# A nanobody against the anti-sigma F factor antagonist

The starting design was a 124-residue nanobody that rested all three CDR loops on the anti-sigma F factor antagonist from Heliobacteriaceae. All structures and binding effects described here were computed, not measured.

Target: MDIDRNGNALVVRLQGEIDLCAAEALRPRLDKEIERQKAKHLVFNLRGVDFIDSSGIGFILGRYKRVKALGGKVALAGPTRSVHRIIELSGMYKLMEGYANEVEALRALEGGKTG

Starting nanobody: QVQLQESGGGLVQAGGSLRLSCTTSGFASSDYPMSWFRQAPGEEREFVGAIGLFGDSTDYADSVKGRFTISRDNAKNTFYLQMNSLKTEDTAVYYCAKGASLFRYRKESDLDYWGQGTQVTVSS

Folding the sequences together gives this model.
């Protein structure tokens, strides 16, 4: 997991399989950075994610709820075909927008054209 | 610079068929949902159908289900609207449009770029 600040957004780059073990390991690290950096928005870069299960979905949703409660937005970037389908079937796109890549996700969060 | 250009419109008799094309440039069209909308004179633009990213899914307005088919050819940066069993109420200007995000495509506000439109006229 790689975490960078970009303007008002925190960019979280995930890799590999995001299952229960990964979610448990990643949660305290990401929660610490969200609090420390005080960025308004969050981008999950999923380009490197090969697999995600219900625990991985719950990990993202937990961060979504936290960011939304503070008035921020969460965007998803660059999912593979299989990950995109899992996100779609889980209903997660009803809560947060997806973009083809990290640059477009950041642009959407900063540009304000679509809100 | 994102561009979309429709073609293939024209005059056709009711019951006939017509195939519209939308040629795209300035983006990888396989990375976005792509929609067809239409606008009859004096009406709002209405959703006709869409194809999801990766080409795995299509969605259609109830008024065109079973008659219209959307497909894409990523090698040509083109997606198509095949219209069969055309009715006079299908007469409209047809627009292709690019999704602003990966999932939303049914409302005008979901699309960030539009083509200029192509006229389809269905005579009785």
């Amino acid at each position: 997991m790689d975490i960078d600040r970009n303007g008002n957004a925190l960019v979280v780059r995930l890799q590999g399989e995001i299952d229960l073990c990964a979610a448990e390991a990643l949660r305290p690290r990401l929660d610490k950075e969200i609090e420390r950096q005080k960025a308004k928005h969050l981008v999950f870069n999923l380009r490197g994610v090969d697999f995600i299960d219900s625990s991985g979905i719950g990990f993202i949703l937990g961060r979504y709820k936290r960011v939304k409660a503070l008035g921020g937005k969460v965007a998803l970037a660059g999912p593979t075909r299989s990950v995109h389908r899992i996100i779609e079937l889980s209903g997660m796109y009803k809560l947060m927008e997806g973009y083809a890549n990290e640059v477009e996700a950041l642009r959407a969060l900063e540009g304000g054209k679509t809100g | 610079q994102v561009q979309l250009q429709e073609s293939g419109g024209g005059l056709v008799q009711a019951g006939g068929s017509l195939r519209l094309s939308c040629t795209t440039s300035g983006f990888a069209s396989s990375d976005y949902p792509m929609s067809w909308f239409r606008q009859a004179p004096g009406e709002e633009r209405e959703f006709v159908g869409a194809i999801g990213l990766f080409g795995d899914s299509t969605d259609y307005a109830d008024s065109v289900k079973g008659r219209f088919t959307i497909s894409r050819d990523n090698a040509k940066n083109t997606f198509y609207l095949q219209m069969n069993s055309l009715k006079t109420e299908d007469t409209a200007v047809y627009y292709c449009a690019k999704g602003a995000s990966l999932f939303r495509y049914r409302k005008e506000s979901d699309l960030d770029y539009w083509g200029q439109g192509t006229q389809v006229t269905v005579s009785s």

Numbering runs sequentially along each chain, not by an antibody scheme. In CDR1, D31 and Y32 lay against target A100, and Y32 hydrogen-bonded to target E104. In CDR2, L53 touched target H84, F54 covered target T80, R81 and H84 with a backbone hydrogen bond to R81, and D56 formed a salt bridge with that arginine.

In CDR3, S101 met target E97 and Y99, and R104 paired with the charge of E97. Binder L102 sat on target P79, G98 and Y99, bonding backbone to backbone with G98, while binder F103 leaned on target E88 and Y93.

## Round 1

The swaps S to D at position 30 and L to F at position 102 were predicted to be roughly affinity-neutral and were not kept. Position 30 made no steady contact either way. The ring at 102 reached further, adding target H84, Y93 and A100, but binder F103 lost target E88, among other shifts. Gains and losses may have cancelled.

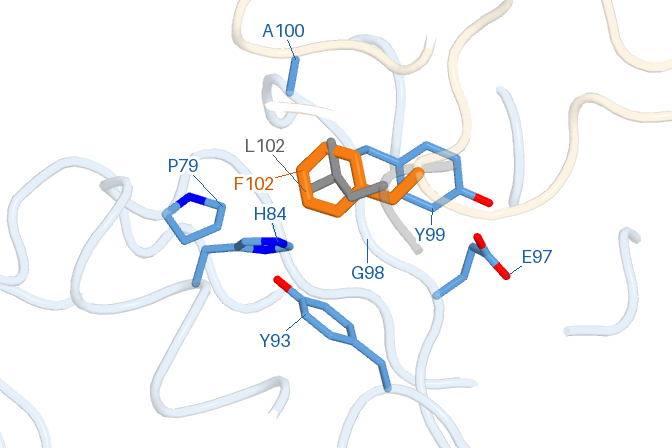
L to F at position 102 near target P79, H84, Y93 and Y99, with the old side chain gray, the new one orange and target residues blue. The close-ups each come from a single predicted structure, whose polar contacts are dashed; some don't hold up in repeat predictions, and the text doesn't count them.

## Round 2

For F to D at position 54 and D to Q at position 56, predicted binding went down. The variant could not be placed reliably. It had given up both the ring covering target T80, R81 and H84 and the charge paired with R81, and either loss could have mattered.

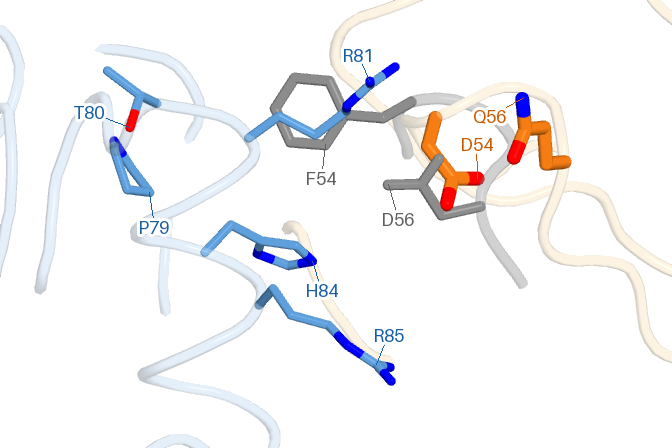
F to D at position 54 and D to Q at position 56, near target T80, R81 and H84.

## Round 3

Following D to E at position 31 and D to L at position 56, the nanobody was expected to bind more weakly. Binder E31 only grazed target A100, where aspartate had packed. Leucine still touched target R81 but could not form a salt bridge, a plausible cost.

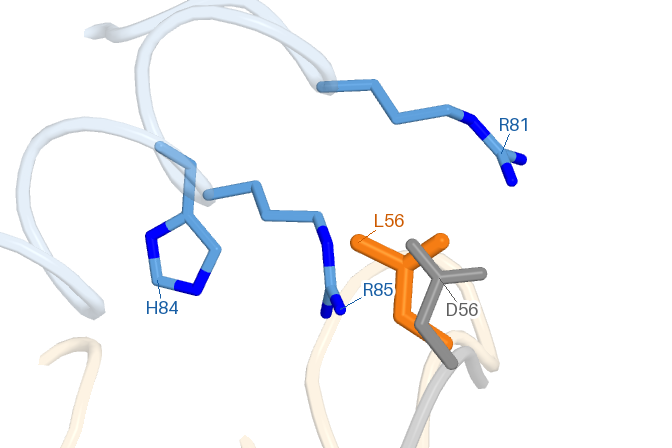
D to L at position 56, beside target R81, H84 and R85.

## Round 4

With F to E at position 54 and F to W at position 103, the modelled binder held the target far less firmly. No dependable pose emerged. A charge replaced the ring against target T80, R81 and H84, and a bulkier ring may have crowded target E88 and Y93.

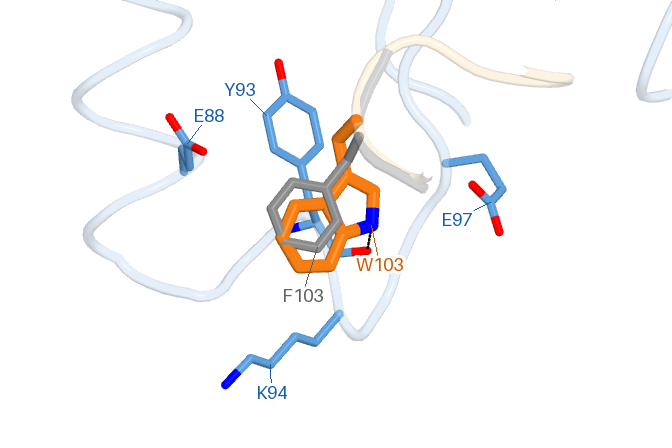
F to W at position 103, beside target E88 and Y93.

## Round 5

The pair L to T at position 53 and R to S at position 104 was predicted to be strongly affinity-reducing. The new contacts were uncertain, but threonine offered less nonpolar surface for target H84, and serine could not replace the salt bridge to target E97.

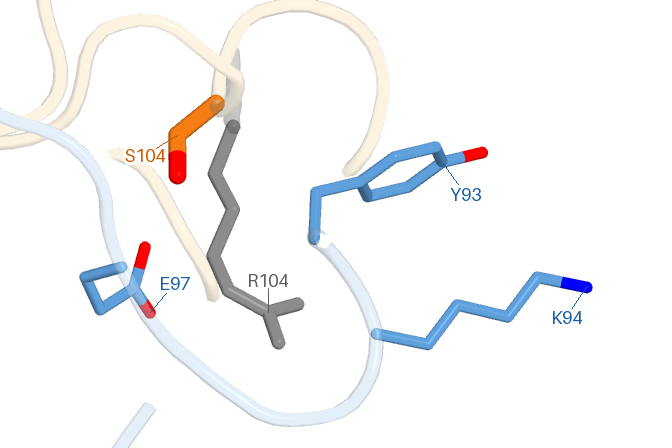
R to S at position 104, near target Y93, K94 and E97.

## Round 6

For L to F at position 102 and F to G at position 103, predicted binding went up, and this variant became the incumbent, the best design so far. Binder F102 kept the backbone bond to target G98 and added target Y93 and A100. Glycine surrendered the old ring's contacts and merely brushed target E97.

Since F102 had brought no net gain in round 1, removing its bulky neighbour may have let the loop settle better. Neither swap was tested alone.

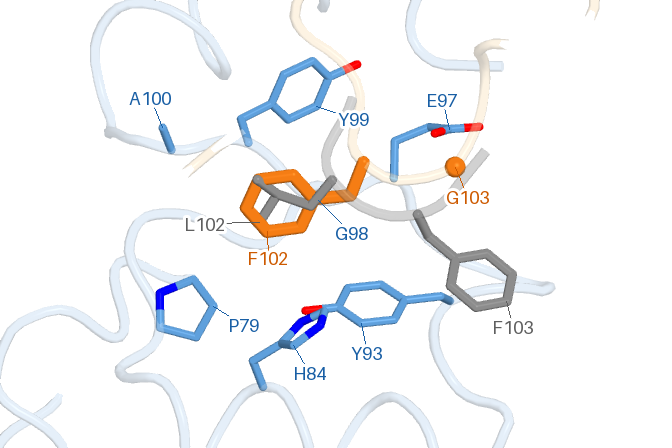
L to F at position 102 and F to G at position 103, near target P79, Y93, E97 and Y99.

## Round 7

After D to T at position 31 and F to L at position 54, the nanobody was predicted to bind far more weakly, with no trustworthy placement. Binder D31 had hardly touched target A100 in the incumbent, so position 54 was the likelier cause. Leucine, though hydrophobic, lacked a flat face to lay against target R81 and H84.

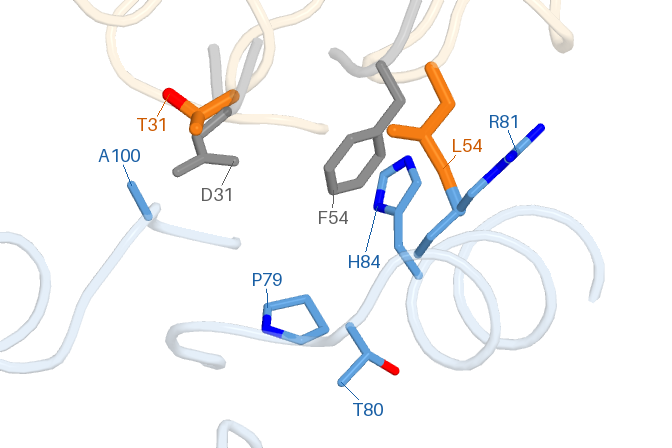
F to L at position 54 and D to T at position 31, with target R81, H84 and A100.

## Round 8

With L to Q at position 53 and F to W at position 54, the computed hold on the target was far less firm, and the pose was unresolved. Position 54 stayed aromatic, while a polar amide replaced the leucine against target H84. Either lost nonpolar packing or added bulk could have been responsible.

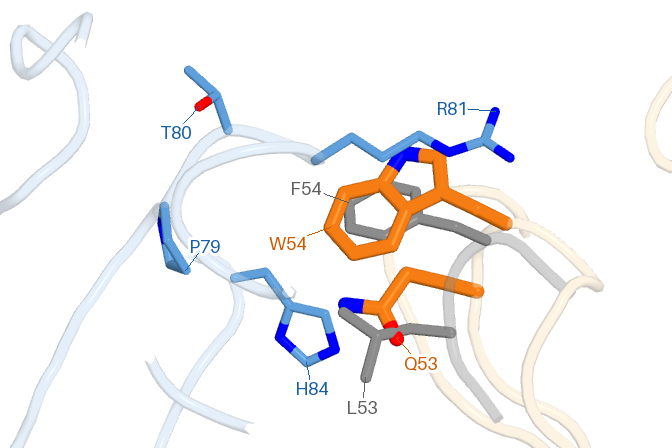
L to Q at position 53 and F to W at position 54, near target T80, R81 and H84.

## Round 9

Swapping Y to H at position 32 and F to W at position 102 was predicted to reduce affinity sharply. No reliable complex was obtained. Histidine may have been too short to keep tyrosine's hydrogen bond to target E104, and tryptophan may have been too large for the patch around target P79, Y93 and Y99.

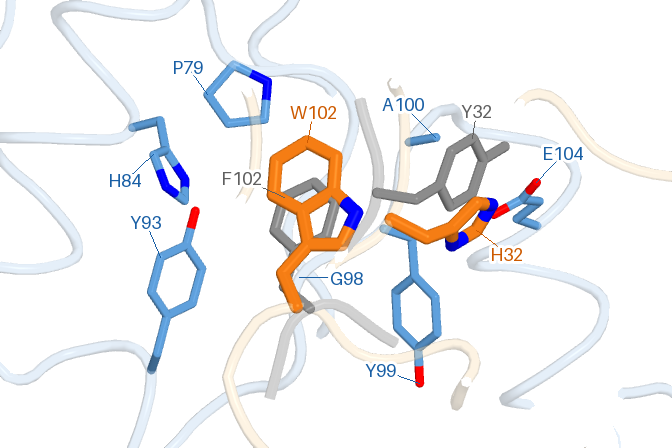
Y to H at position 32 and F to W at position 102, with target P79, Y93, Y99 and E104.

## Round 10

For L to V at position 53 and F to D at position 54, predicted binding fell steeply, leaving the placement uncertain. Both swaps shrank side chains that had rested on target H84. As in round 2, an acid at 54 did not appear to make up for the ring, despite the nearby positive charge of target R81.

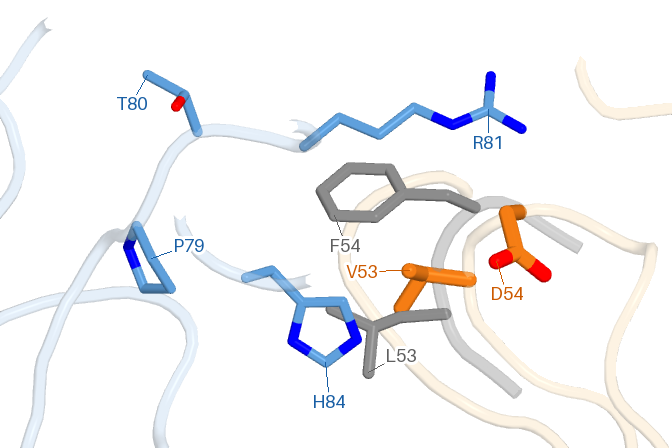
L to V at position 53 and F to D at position 54, laid onto the earlier design's pose near target T80, R81 and H84.

## Round 11

Following S to D at position 30 and F to W at position 54, the nanobody was predicted to bind more strongly, and both swaps were kept. Position 30 still had no steady contact. Tryptophan retained the packing on target T80, R81 and H84 and the backbone bond, perhaps covering the same patch more fully. This shifted suspicion for round 8 toward the glutamine at 53.

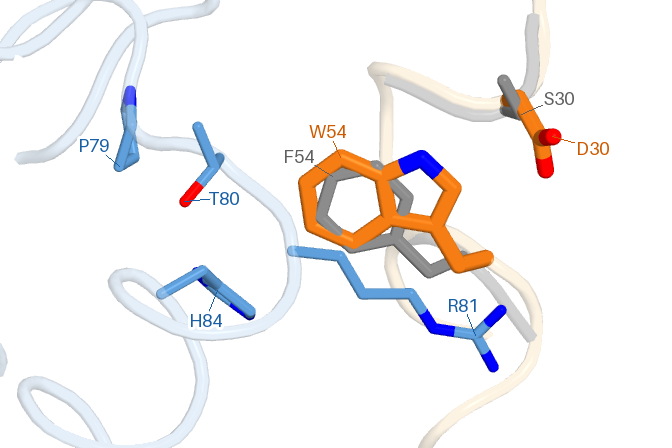
S to D at position 30 and F to W at position 54, with target T80, R81 and H84.

## Round 12

With W to F at position 54 and F to L at position 102, the modelled binder held the target less firmly. Both swaps restored starting residues. Position 54 lost its backbone bond to target R81, and position 102 no longer reached target A100, consistent with the larger side chains fitting better.

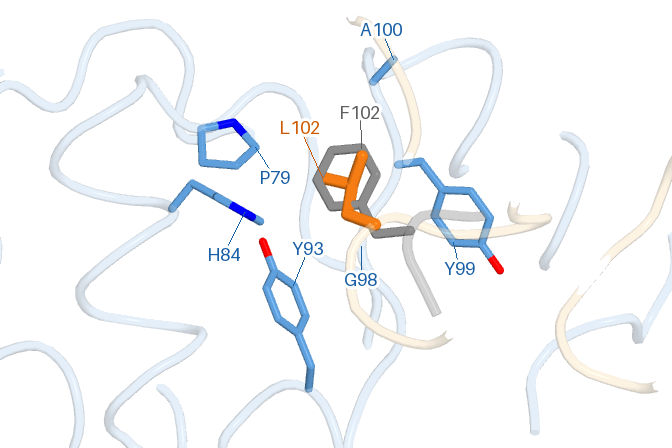
F to L at position 102, among target P79, Y93, Y99 and A100.

## Round 13

The swaps M to L at position 34 and G to K at position 52 were predicted to be affinity-enhancing and entered the incumbent. Neither position touched the target steadily, before or after. Binder D56 left its salt bridge with target R81 for a hydrogen bond to target H84, close to the like charge of target E88. These contacts did not explain the gain, though an indirect effect on loop shape was possible.

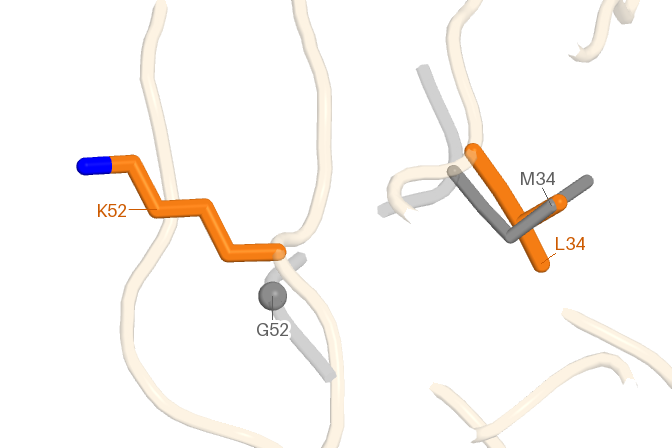
M to L at position 34 and G to K at position 52, with no target residue near enough to draw.

## Round 14

For L to F at position 53 and D to S at position 56, expected binding dropped a long way, and no pose could be trusted. Serine removed the like charge near target E88 but may have lost the bond to target H84. A ring at 53 may also have crowded that histidine.

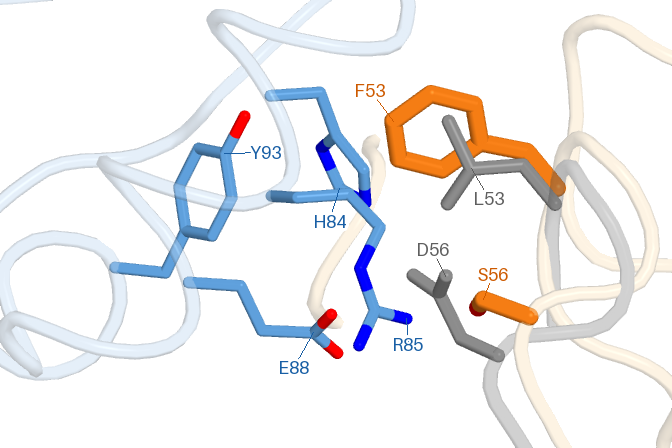
L to F at position 53 and D to S at position 56, near target H84, R85 and E88.

## Round 15

After W to F at position 54 and G to P at position 99, the nanobody was predicted to bind far more weakly. Phenylalanine kept tryptophan's contacts, and position 99 had no steady ones either way. However, binder A100 lost target Y99 and E104, and binder D56 switched from target H84 back to R81. Proline's rigid backbone may have distorted the start of CDR3, although the smaller ring could have contributed.

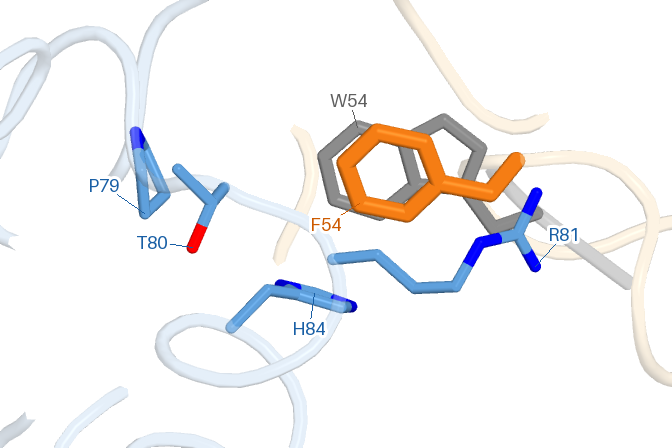
W to F at position 54, against target T80, R81 and H84.

## Round 16

With F to T at position 102 and R to D at position 104, the binder's predicted grip was far weaker and its placement unclear. Threonine offered little to replace the ring's broad packing. The arginine had by then lain against target E97 and K113, bonding to the K113 backbone, and an aspartate there would probably have repelled E97.

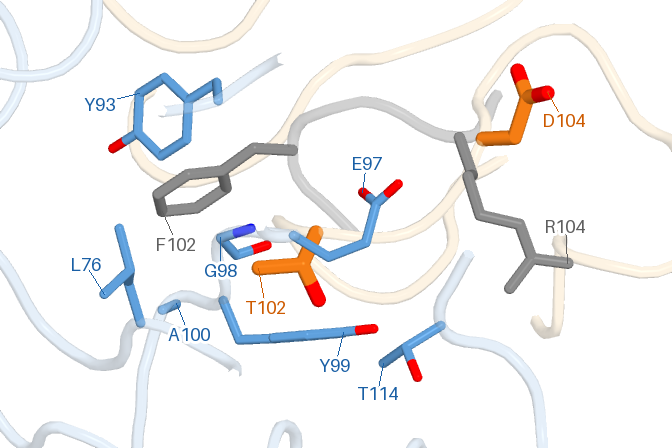
F to T at position 102 and R to D at position 104, laid onto the earlier design's pose near target Y93, E97 and Y99.

## The final design and what the target wants

The best design was the incumbent from round 13, predicted to bind far better than the start, with a confidently modelled interface. It carried D30, L34, K52, W54, F102 and G103.

Final nanobody: QVQLQESGGGLVQAGGSLRLSCTTSGFASDDYPLSWFRQAPGEEREFVGAIKLWGDSTDYADSVKGRFTISRDNAKNTFYLQMNSLKTEDTAVYYCAKGASFGRYRKESDLDYWGQGTQVTVSS

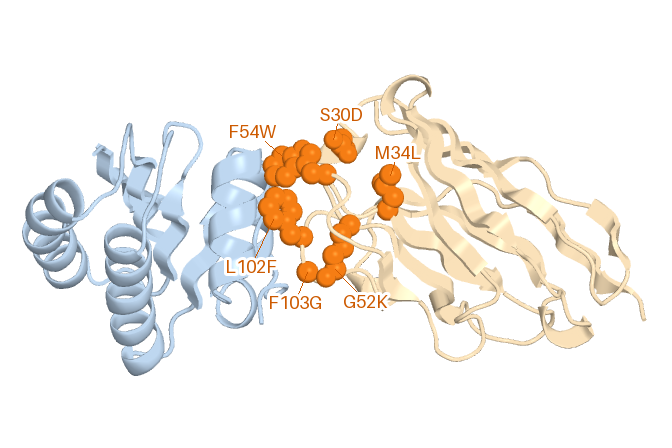
The whole final complex, with the target pale blue, the binder pale orange and side chains that differ from the start as orange spheres.

The predictions favored two aromatic anchors on the binder: tryptophan at 54 over target T80, R81 and H84, and phenylalanine at 102 over target P79, Y93 and G98 to A100, with glycine beside it at 103. Around these, they favored keeping leucine at 53 and aspartate at 56 by target H84, tyrosine at 32 bonded to target E104, and arginine at 104 by target E97 and K113. Binder A100 and S101 set small side chains against target Y99, and binder D112 formed a salt bridge with target K113. Binder L34 and K52 helped as a pair without steady contact.

Designs fared worse in the predictions when they carried an acid or leucine at 54, tryptophan or threonine at 102, proline at 99, or any replacement tried at 32, 53, 56 or 104. Because every swap came with a partner, these preferences for single positions remain inferences.